Mutational analysis of a minibinder against a Corynebacterium glutaredoxin domain-containing protein

Target sequence: MTYHATVYSAPGCQRCRITALQLQKMGVDTTTVQIADHPDKAADMRARGELTLPLVEVSDEDGERFRWTDMRKDNLDALKALVNT

Starting binder, 92 residues: DELLEVAIEMVKAGPKTKREAKDILMLLNILKDELVEKADSKKTKKKIKKIEKLLKKLKKLIKKVRSKKLSKKESKEIKNVAMQIVKILMSN

The two are predicted to dock like this:
């Protein structure tokens, strides 16, 4: 499986920077974008009560596999394990 | 290592909030796990044990914080322990 991740970020978001670096280091094709350019994603986060960046969306050729917000070592570790299988 | 560079930046700036301190703790745990993965010598295993001890101390300091903002004393104590971990990570 080939994974792609989109990291929705903002200027000065260290959690976003750390998350993107971790995804890149595990070999996930990673795109970082500004949440300000994606008001639909910001609205979706607000609707879910998700107040903290990054928003991370991970997909493969079959569709979206993972979605989370904030910096989450547990989700990063779980994805790393999947990438290594 | 770019993650170590981020850690150096965050620790040198010094955490102002409990959340920033928790972010530093999480990043330093990530870096420790990377070192564990590469561990192939007695010297490296010793470094890991030192880092783990300091991470436990750092976690306790952060847990004692009662507010969102850190006092100057709390920020300095947390920065000092975090810097010790960074120095070990930078050493050979």
């Amino acid at each position: 499986m080939t994974y792609h991740a989109t990291v929705y970020s903002a200027p000065g978001c260290q959690r976003c920077r750390i998350t993107a670096l971790q995804l890149q280091k595990m070999g996930v094709d990673t795109t970082t974008v500004q949440i300000a350019d994606h008001p639909d994603k910001a609205a979706d986060m607000r609707a879910r009560g998700e107040l903290t960046l990054p928003l991370v969306e991970v997909s493969d050729e079959d569709g979206e596999r993972f979605r989370w917000t904030d910096m989450r070592k547990d989700n990063l570790d779980a994805l790393k394990a999947l990438v290594n299988t | 290592d770019e993650l170590l560079e981020v850690a150096i930046e965050m620790v040198k700036a010094g955490p102002k909030t409990k959340r920033e301190a928790k972010d530093i703790l999480m990043l330093l745990n990530i870096l420790k796990d990377e070192l564990v993965e590469k561990a192939d010598s007695k010297k490296t295993k010793k470094k890991i044990k030192k880092i783990e001890k300091l991470l436990k101390k750092l976690k306790k300091l952060i847990k004692k914080v009662r507010s969102k903002k850190l006092s100057k004393k709390e920020s300095k104590e947390i920065k000092n322990v975090a810097m010790q971990i960074v120095k070990i990570l930078m050493s050979n």

The site on this glutaredoxin domain-containing protein, from an unclassified Corynebacterium, was rich in basic residues. It comprised helical positions from Gln14 to Lys25 and from Lys73 to Lys80, along with the loop residues Asp70, Met71 and Arg72. The binder faced it with its first two helices. All structures and binding effects described here were computed, not measured. Each variant was built on and compared with the working design, the best one up to that point.

Variant 1 carried R19K/E34D. In binder helix 2, Arg19 had lain against target Arg15 and formed a salt bridge with Asp70, while Glu34 had paired with target Lys25. The variant ranked far lower. Lys19 exchanged the Asp70 bridge for a hydrogen bond to target Thr52, and Asp34 paired with target Lys25 and Lys80. Both charges were conserved, so side-chain reach and shape may have mattered.

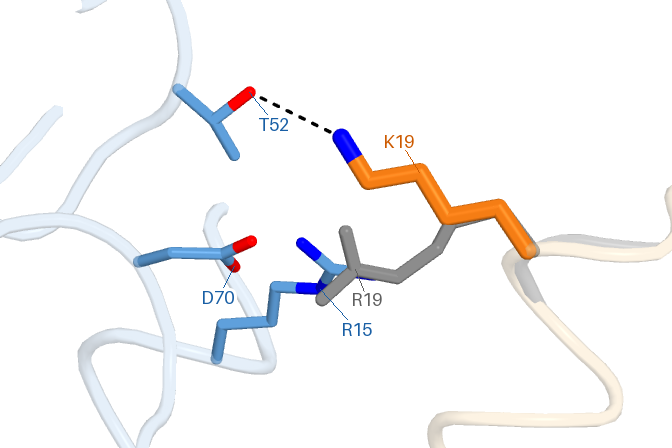
R19K near target Arg15, Thr52 and Asp70, with the old side chain gray, the new one orange and target residues blue. Throughout, dashed lines are the polar contacts of just the one model drawn; some don't hold up in repeat predictions, and the text doesn't count them.

Variant 2, E2P/R19L, replaced the same arginine and helix 1's Glu2, which had touched target Leu21. It was predicted to bind worse. Pro2 kept that contact, but Leu19 only grazed target Arg15, and binder Val6, Asp23 and Met26 each lost a contact. Leucine cannot form the Asp70 bridge, a possible contributor.

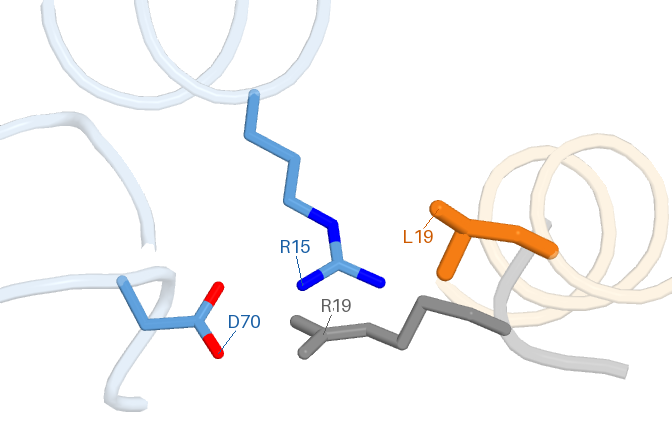
R19L with target Arg15 and Asp70.

Variant 3 combined L27I/E34R in helix 2, where Leu27 had rested on target Ile18 and Glu34 had bridged to Lys25. It came out behind in the prediction. Ile27 still met Ile18. Arg34 hydrogen-bonded to target Gln22 but put a positive charge beside Lys25, probably an unfavorable exchange.

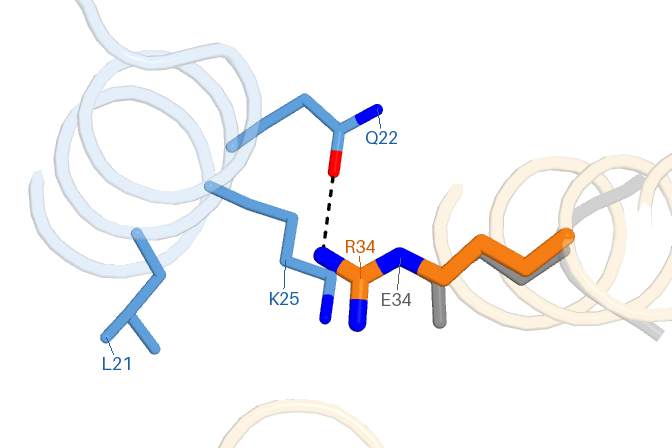
E34R with target Leu21, Gln22 and Lys25.

Variant 4, D1R/E2K, altered the binder's N-terminus, where Asp1 had paired with target Lys25 and Glu2 had touched Leu21. It ranked much lower, and the binder could not be placed reliably. Reversing both charges beside a basic surface plausibly caused repulsion.

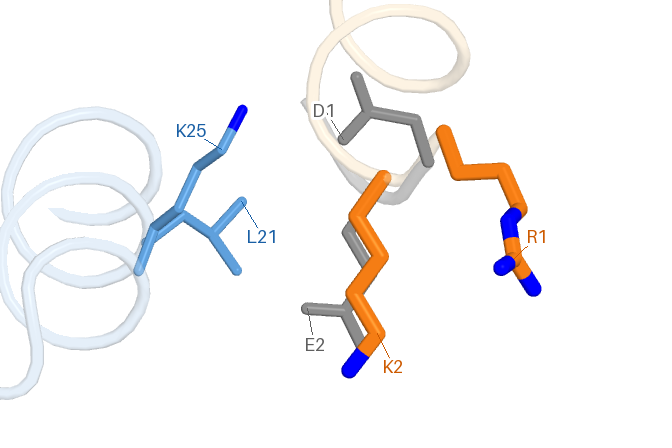
D1R and E2K with target Leu21 and Lys25.

Variant 5 carried E2P/M26W. Glu2 had contacted target Leu21, and helix 2's Met26 had lain across target Met71 and Lys73. The pair was expected to hurt binding. Trp26 additionally reached target Arg72, but binder Ile30 and Asp33 lost Lys73, and Leu3 lost Ile18. The bulky ring may have displaced its neighbors, though the proline could also have contributed.

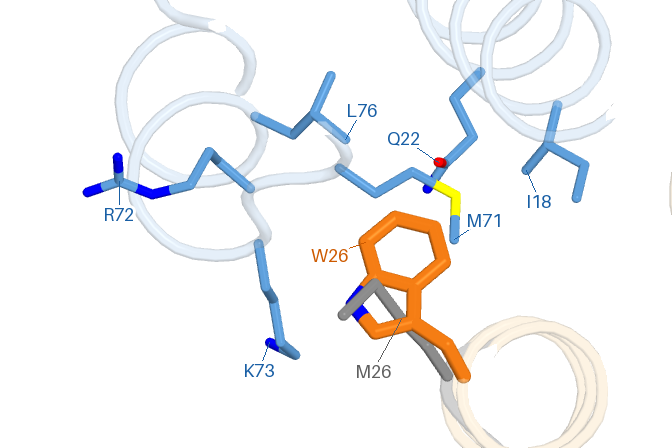
M26W with target Ile18, Gln22, Met71, Arg72, Lys73 and Leu76.

Variant 6 introduced N29E/K38E into helix 2. Asn29 had only brushed target Lys73, and Lys38 had no consistent partner. The variant ranked higher and became the working design. Glu29 settled against Lys73, while Glu38 remained unpaired. The new contact and the more negative charge could both have suited this basic site.

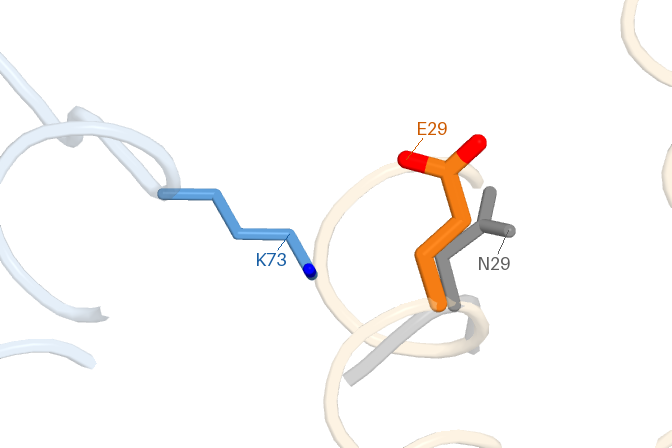
N29E with target Lys73.

Variant 7, M26Q/N80D, changed the methionine lying on target Met71 and Lys73, plus a helix 4 asparagine without lasting target contact. Predicted binding was worse. Gln26 kept both partners and hydrogen-bonded to their backbone, Asp80 found no partner, and binder Leu3 lost target Lys25. The hydrogen bonds may not have repaid the cost of burying a polar amide.

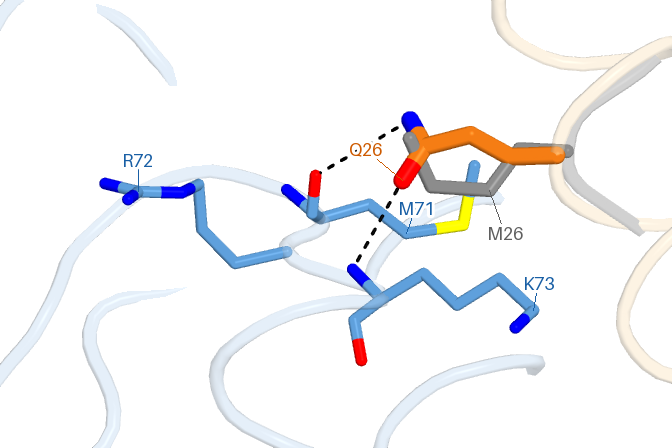
M26Q with target Met71, Arg72 and Lys73.

Variant 8 carried K46M/R66E, in binder helix 3 and a loop, where neither residue had engaged the target. Its rank was essentially unchanged, and it was not adopted. The replacements also stayed clear, suggesting that removing positive charge away from the interface did little.

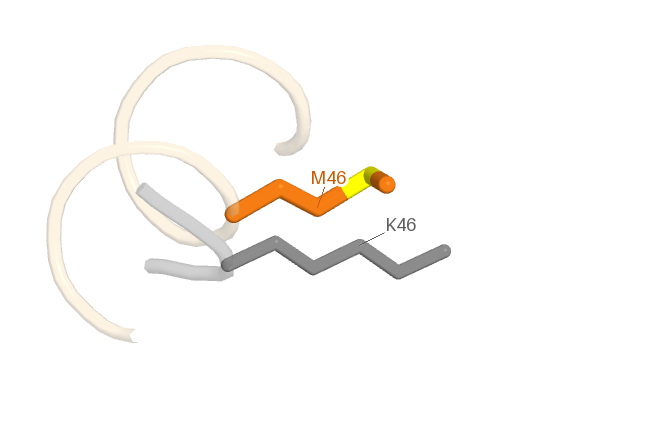
K46M, with no target residue near enough to be drawn.

Variant 9 was L3Q/L27A. Helix 1's Leu3 had touched target Ile18, Leu21, Gln22 and Lys25, and Leu27 had also met Ile18. The variant was predicted to bind better and became the working design. Gln3 hydrogen-bonded to Gln22, while Ala27 scarcely reached Ile18. Binder Glu2 gained a salt bridge to target Arg17, and Glu34 a hydrogen bond to Gln22. Less bulk may have let the helices reseat.

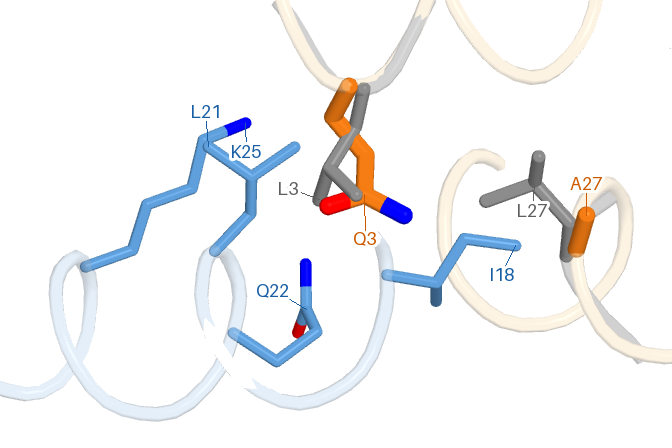
L3Q and L27A with target Ile18, Leu21, Gln22 and Lys25.

Variant 10 combined M26I/D33H. Met26 had covered target Met71 and Lys73, and helix 2's Asp33 had bridged to Lys73 while lying near target Asp77. It fell far behind in the prediction, with no dependable binding arrangement. Loss of the salt bridge was one plausible cause.

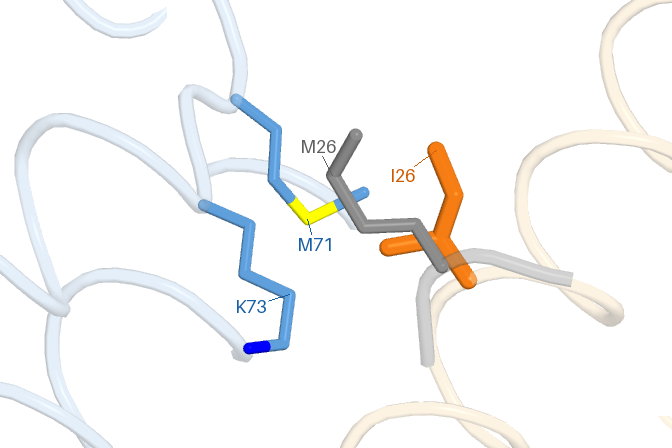
M26I with target Met71 and Lys73.

Variant 11, E2K/Q3N, replaced Glu2, which had paired with target Arg17 and touched Leu21, and Gln3, which had hydrogen-bonded to target Gln22. It was predicted to bind much worse. Both new residues touched Leu21, but those polar links disappeared. Lysine was presumably ill suited to Arg17, and asparagine perhaps too short for Gln22.

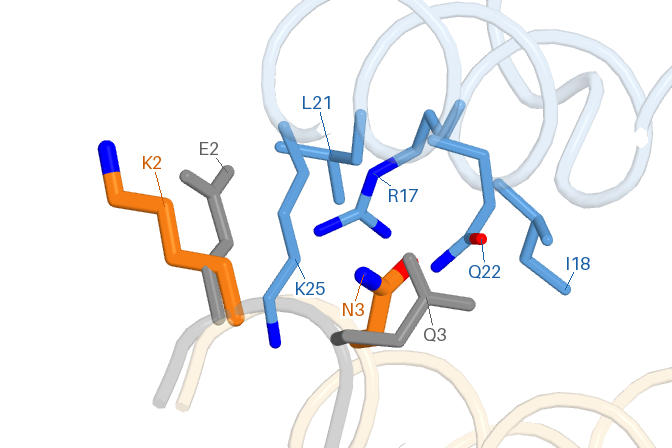
E2K and Q3N with target Arg17, Ile18, Leu21, Gln22 and Lys25.

Variant 12 carried E9K/E34K. Helix 1's Glu9 had bridged to target Arg17, and Glu34 had engaged target Gln22 and Lys25. The ranking dropped sharply, and the complex could not be modelled with confidence. Both salt bridges had probably given way to repulsion.

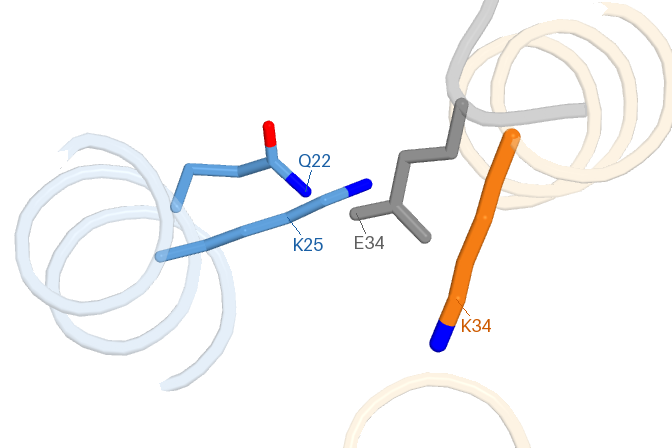
E34K with target Gln22 and Lys25.

Variant 13, Q3L/E34N, changed two residues that had hydrogen-bonded to target Gln22, with Glu34 also bridging to Lys25. It came out ahead in the prediction and became the working design. The restored Leu3 met target Ile18 and Leu21, and Asn34 kept the Gln22 bond while resting against Lys25. Binder Asp1 and Glu2 lost their salt bridges, but Glu38 now paired with Lys25 and Glu37 lay against target Lys80. Renewed hydrophobic contact may have helped, with Glu38 taking over the charge pairing.

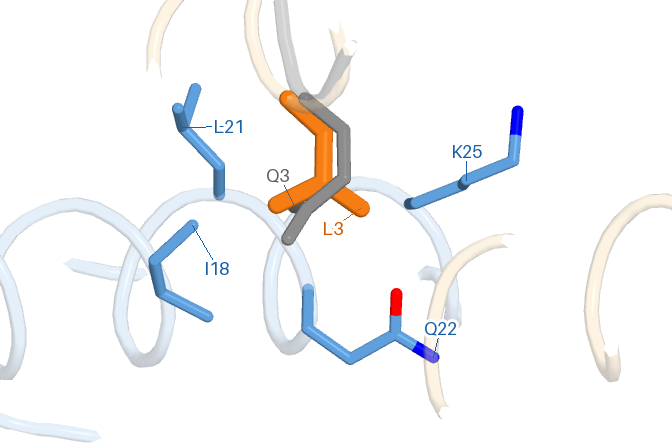
Q3L with target Ile18, Leu21, Gln22 and Lys25.

Variant 14 was R19W/N34D. Arg19 had lain along target Arg15, by now without the Asp70 bridge, and Asn34 had contacted target Gln22 and Lys25. It ranked far lower. Trp19 touched target Arg15 and Thr52, and Asp34 traded the Gln22 bond for a Lys25 bridge. Binder Leu3 lost target Leu21, while Val6 and Met10 lost Ile18, suggesting that helix 1 had loosened from this hydrophobic patch.

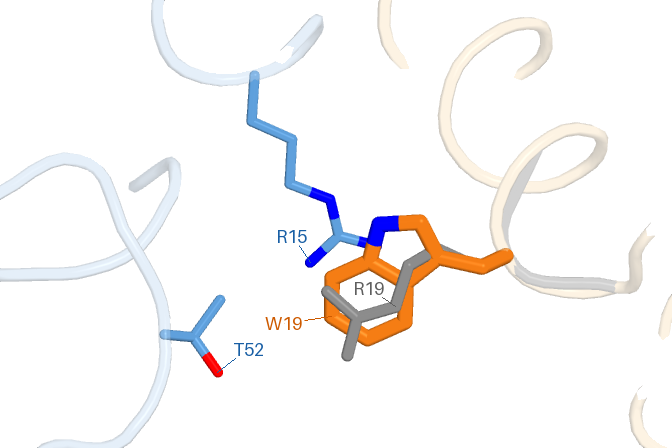
R19W with target Arg15 and Thr52, the old binder superimposed on the new pose.

Variant 15, E29S/N34E, replaced Glu29, which had rested against target Lys73, and Asn34, the partner of target Gln22 and Lys25. The pair was expected to hurt binding greatly. Ser29 had no lasting contact, and Glu34 regained the Lys25 bridge without the Gln22 bond. Binder Leu3, Met26 and Glu37 also lost contacts. Serine was probably too short for Lys73, although its share of the effect was not isolated.

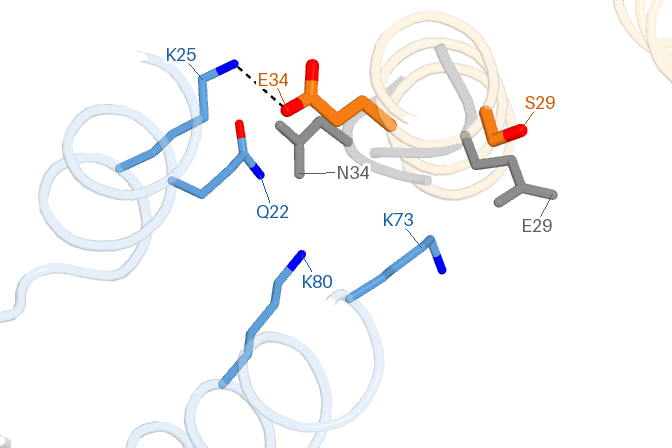
E29S and N34E with target Gln22, Lys25, Lys73 and Lys80.

Variant 16 carried E5Q/M26I. Helix 1's Glu5 had no regular partner, whereas Met26 by then spanned target Met71, Arg72 and Lys73. The prediction was about level, and the working design stayed. Gln5 remained free and Ile26 touched only Met71, which apparently sufficed. This pointed toward D33H as the larger liability in variant 10, though the backgrounds differed.

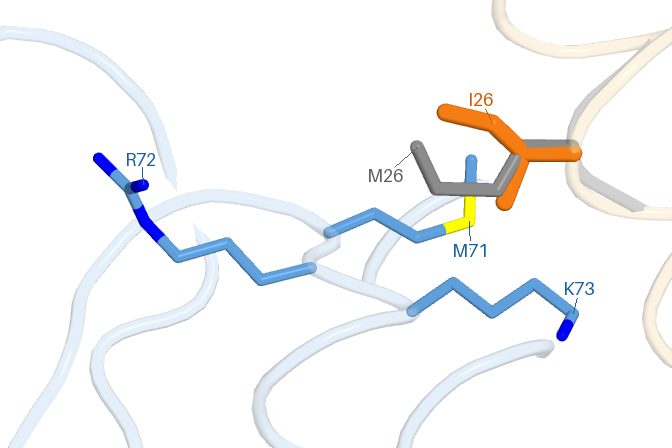
M26I with target Met71, Arg72 and Lys73.

Variant 17, E9V/D33N, neutralized the acids that had bridged to target Arg17 and Lys73, respectively. It was predicted to bind far worse. Val9 merely skimmed target Gln14, and Asn33 hardly reached Lys73 or Asp77. Binder Glu2 picked up Arg17, but this apparently did not offset the lost bridges.

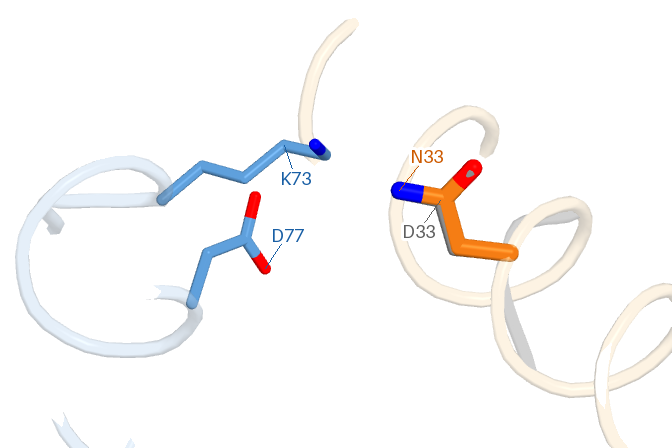
D33N with target Lys73 and Asp77.

The best design was variant 13, which ranked far above the start and had a confidently predicted interface. It differed from the start by L27A/N29E/E34N/K38E.

Final sequence: DELLEVAIEMVKAGPKTKREAKDILMALEILKDNLVEEADSKKTKKKIKKIEKLLKKLKKLIKKVRSKKLSKKESKEIKNVAMQIVKILMSN

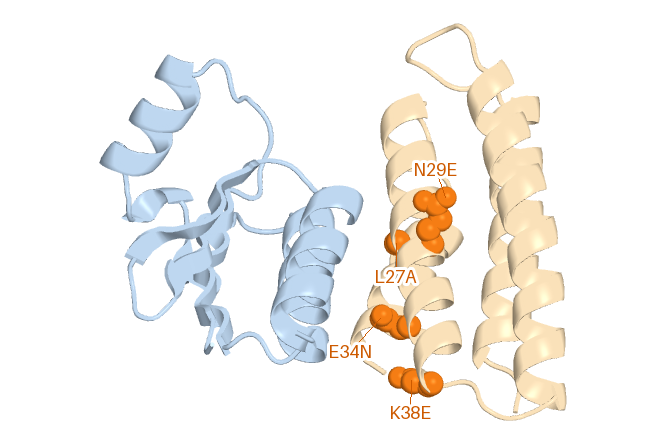
The final complex, with the target pale blue, the binder pale orange and side chains differing from the start as orange spheres.

The predictions favored a hydrophobic center surrounded by acidic side chains, although paired mutations left individual contributions uncertain. Binder Leu3, Val6, Met10 and a small Ala27 covered target Ile18, with Leu3 also meeting Leu21, and Ile30 lay against Gln22 and Lys73. Position 26 suited a medium-sized hydrophobic residue against target Met71, with methionine or isoleucine preferred to tryptophan or glutamine. Acids at binder positions 9, 23, 37 and 38 paired with target Arg17, Arg15, Lys80 and Lys25, respectively, while Glu29 and Asp33 engaged Lys73. At position 34, the favored design had a neutral asparagine bonding to target Gln22, with Glu38 supplying the nearby charge.

The predictions argued against basic residues at binder positions 1, 2, 9 and 34, and against removing the acids at 9, 29 and 33. Charge was not the whole explanation, however: every variant replacing binder Arg19 ranked lower, even though this residue sat beside target Arg15, so the predictions favored keeping it.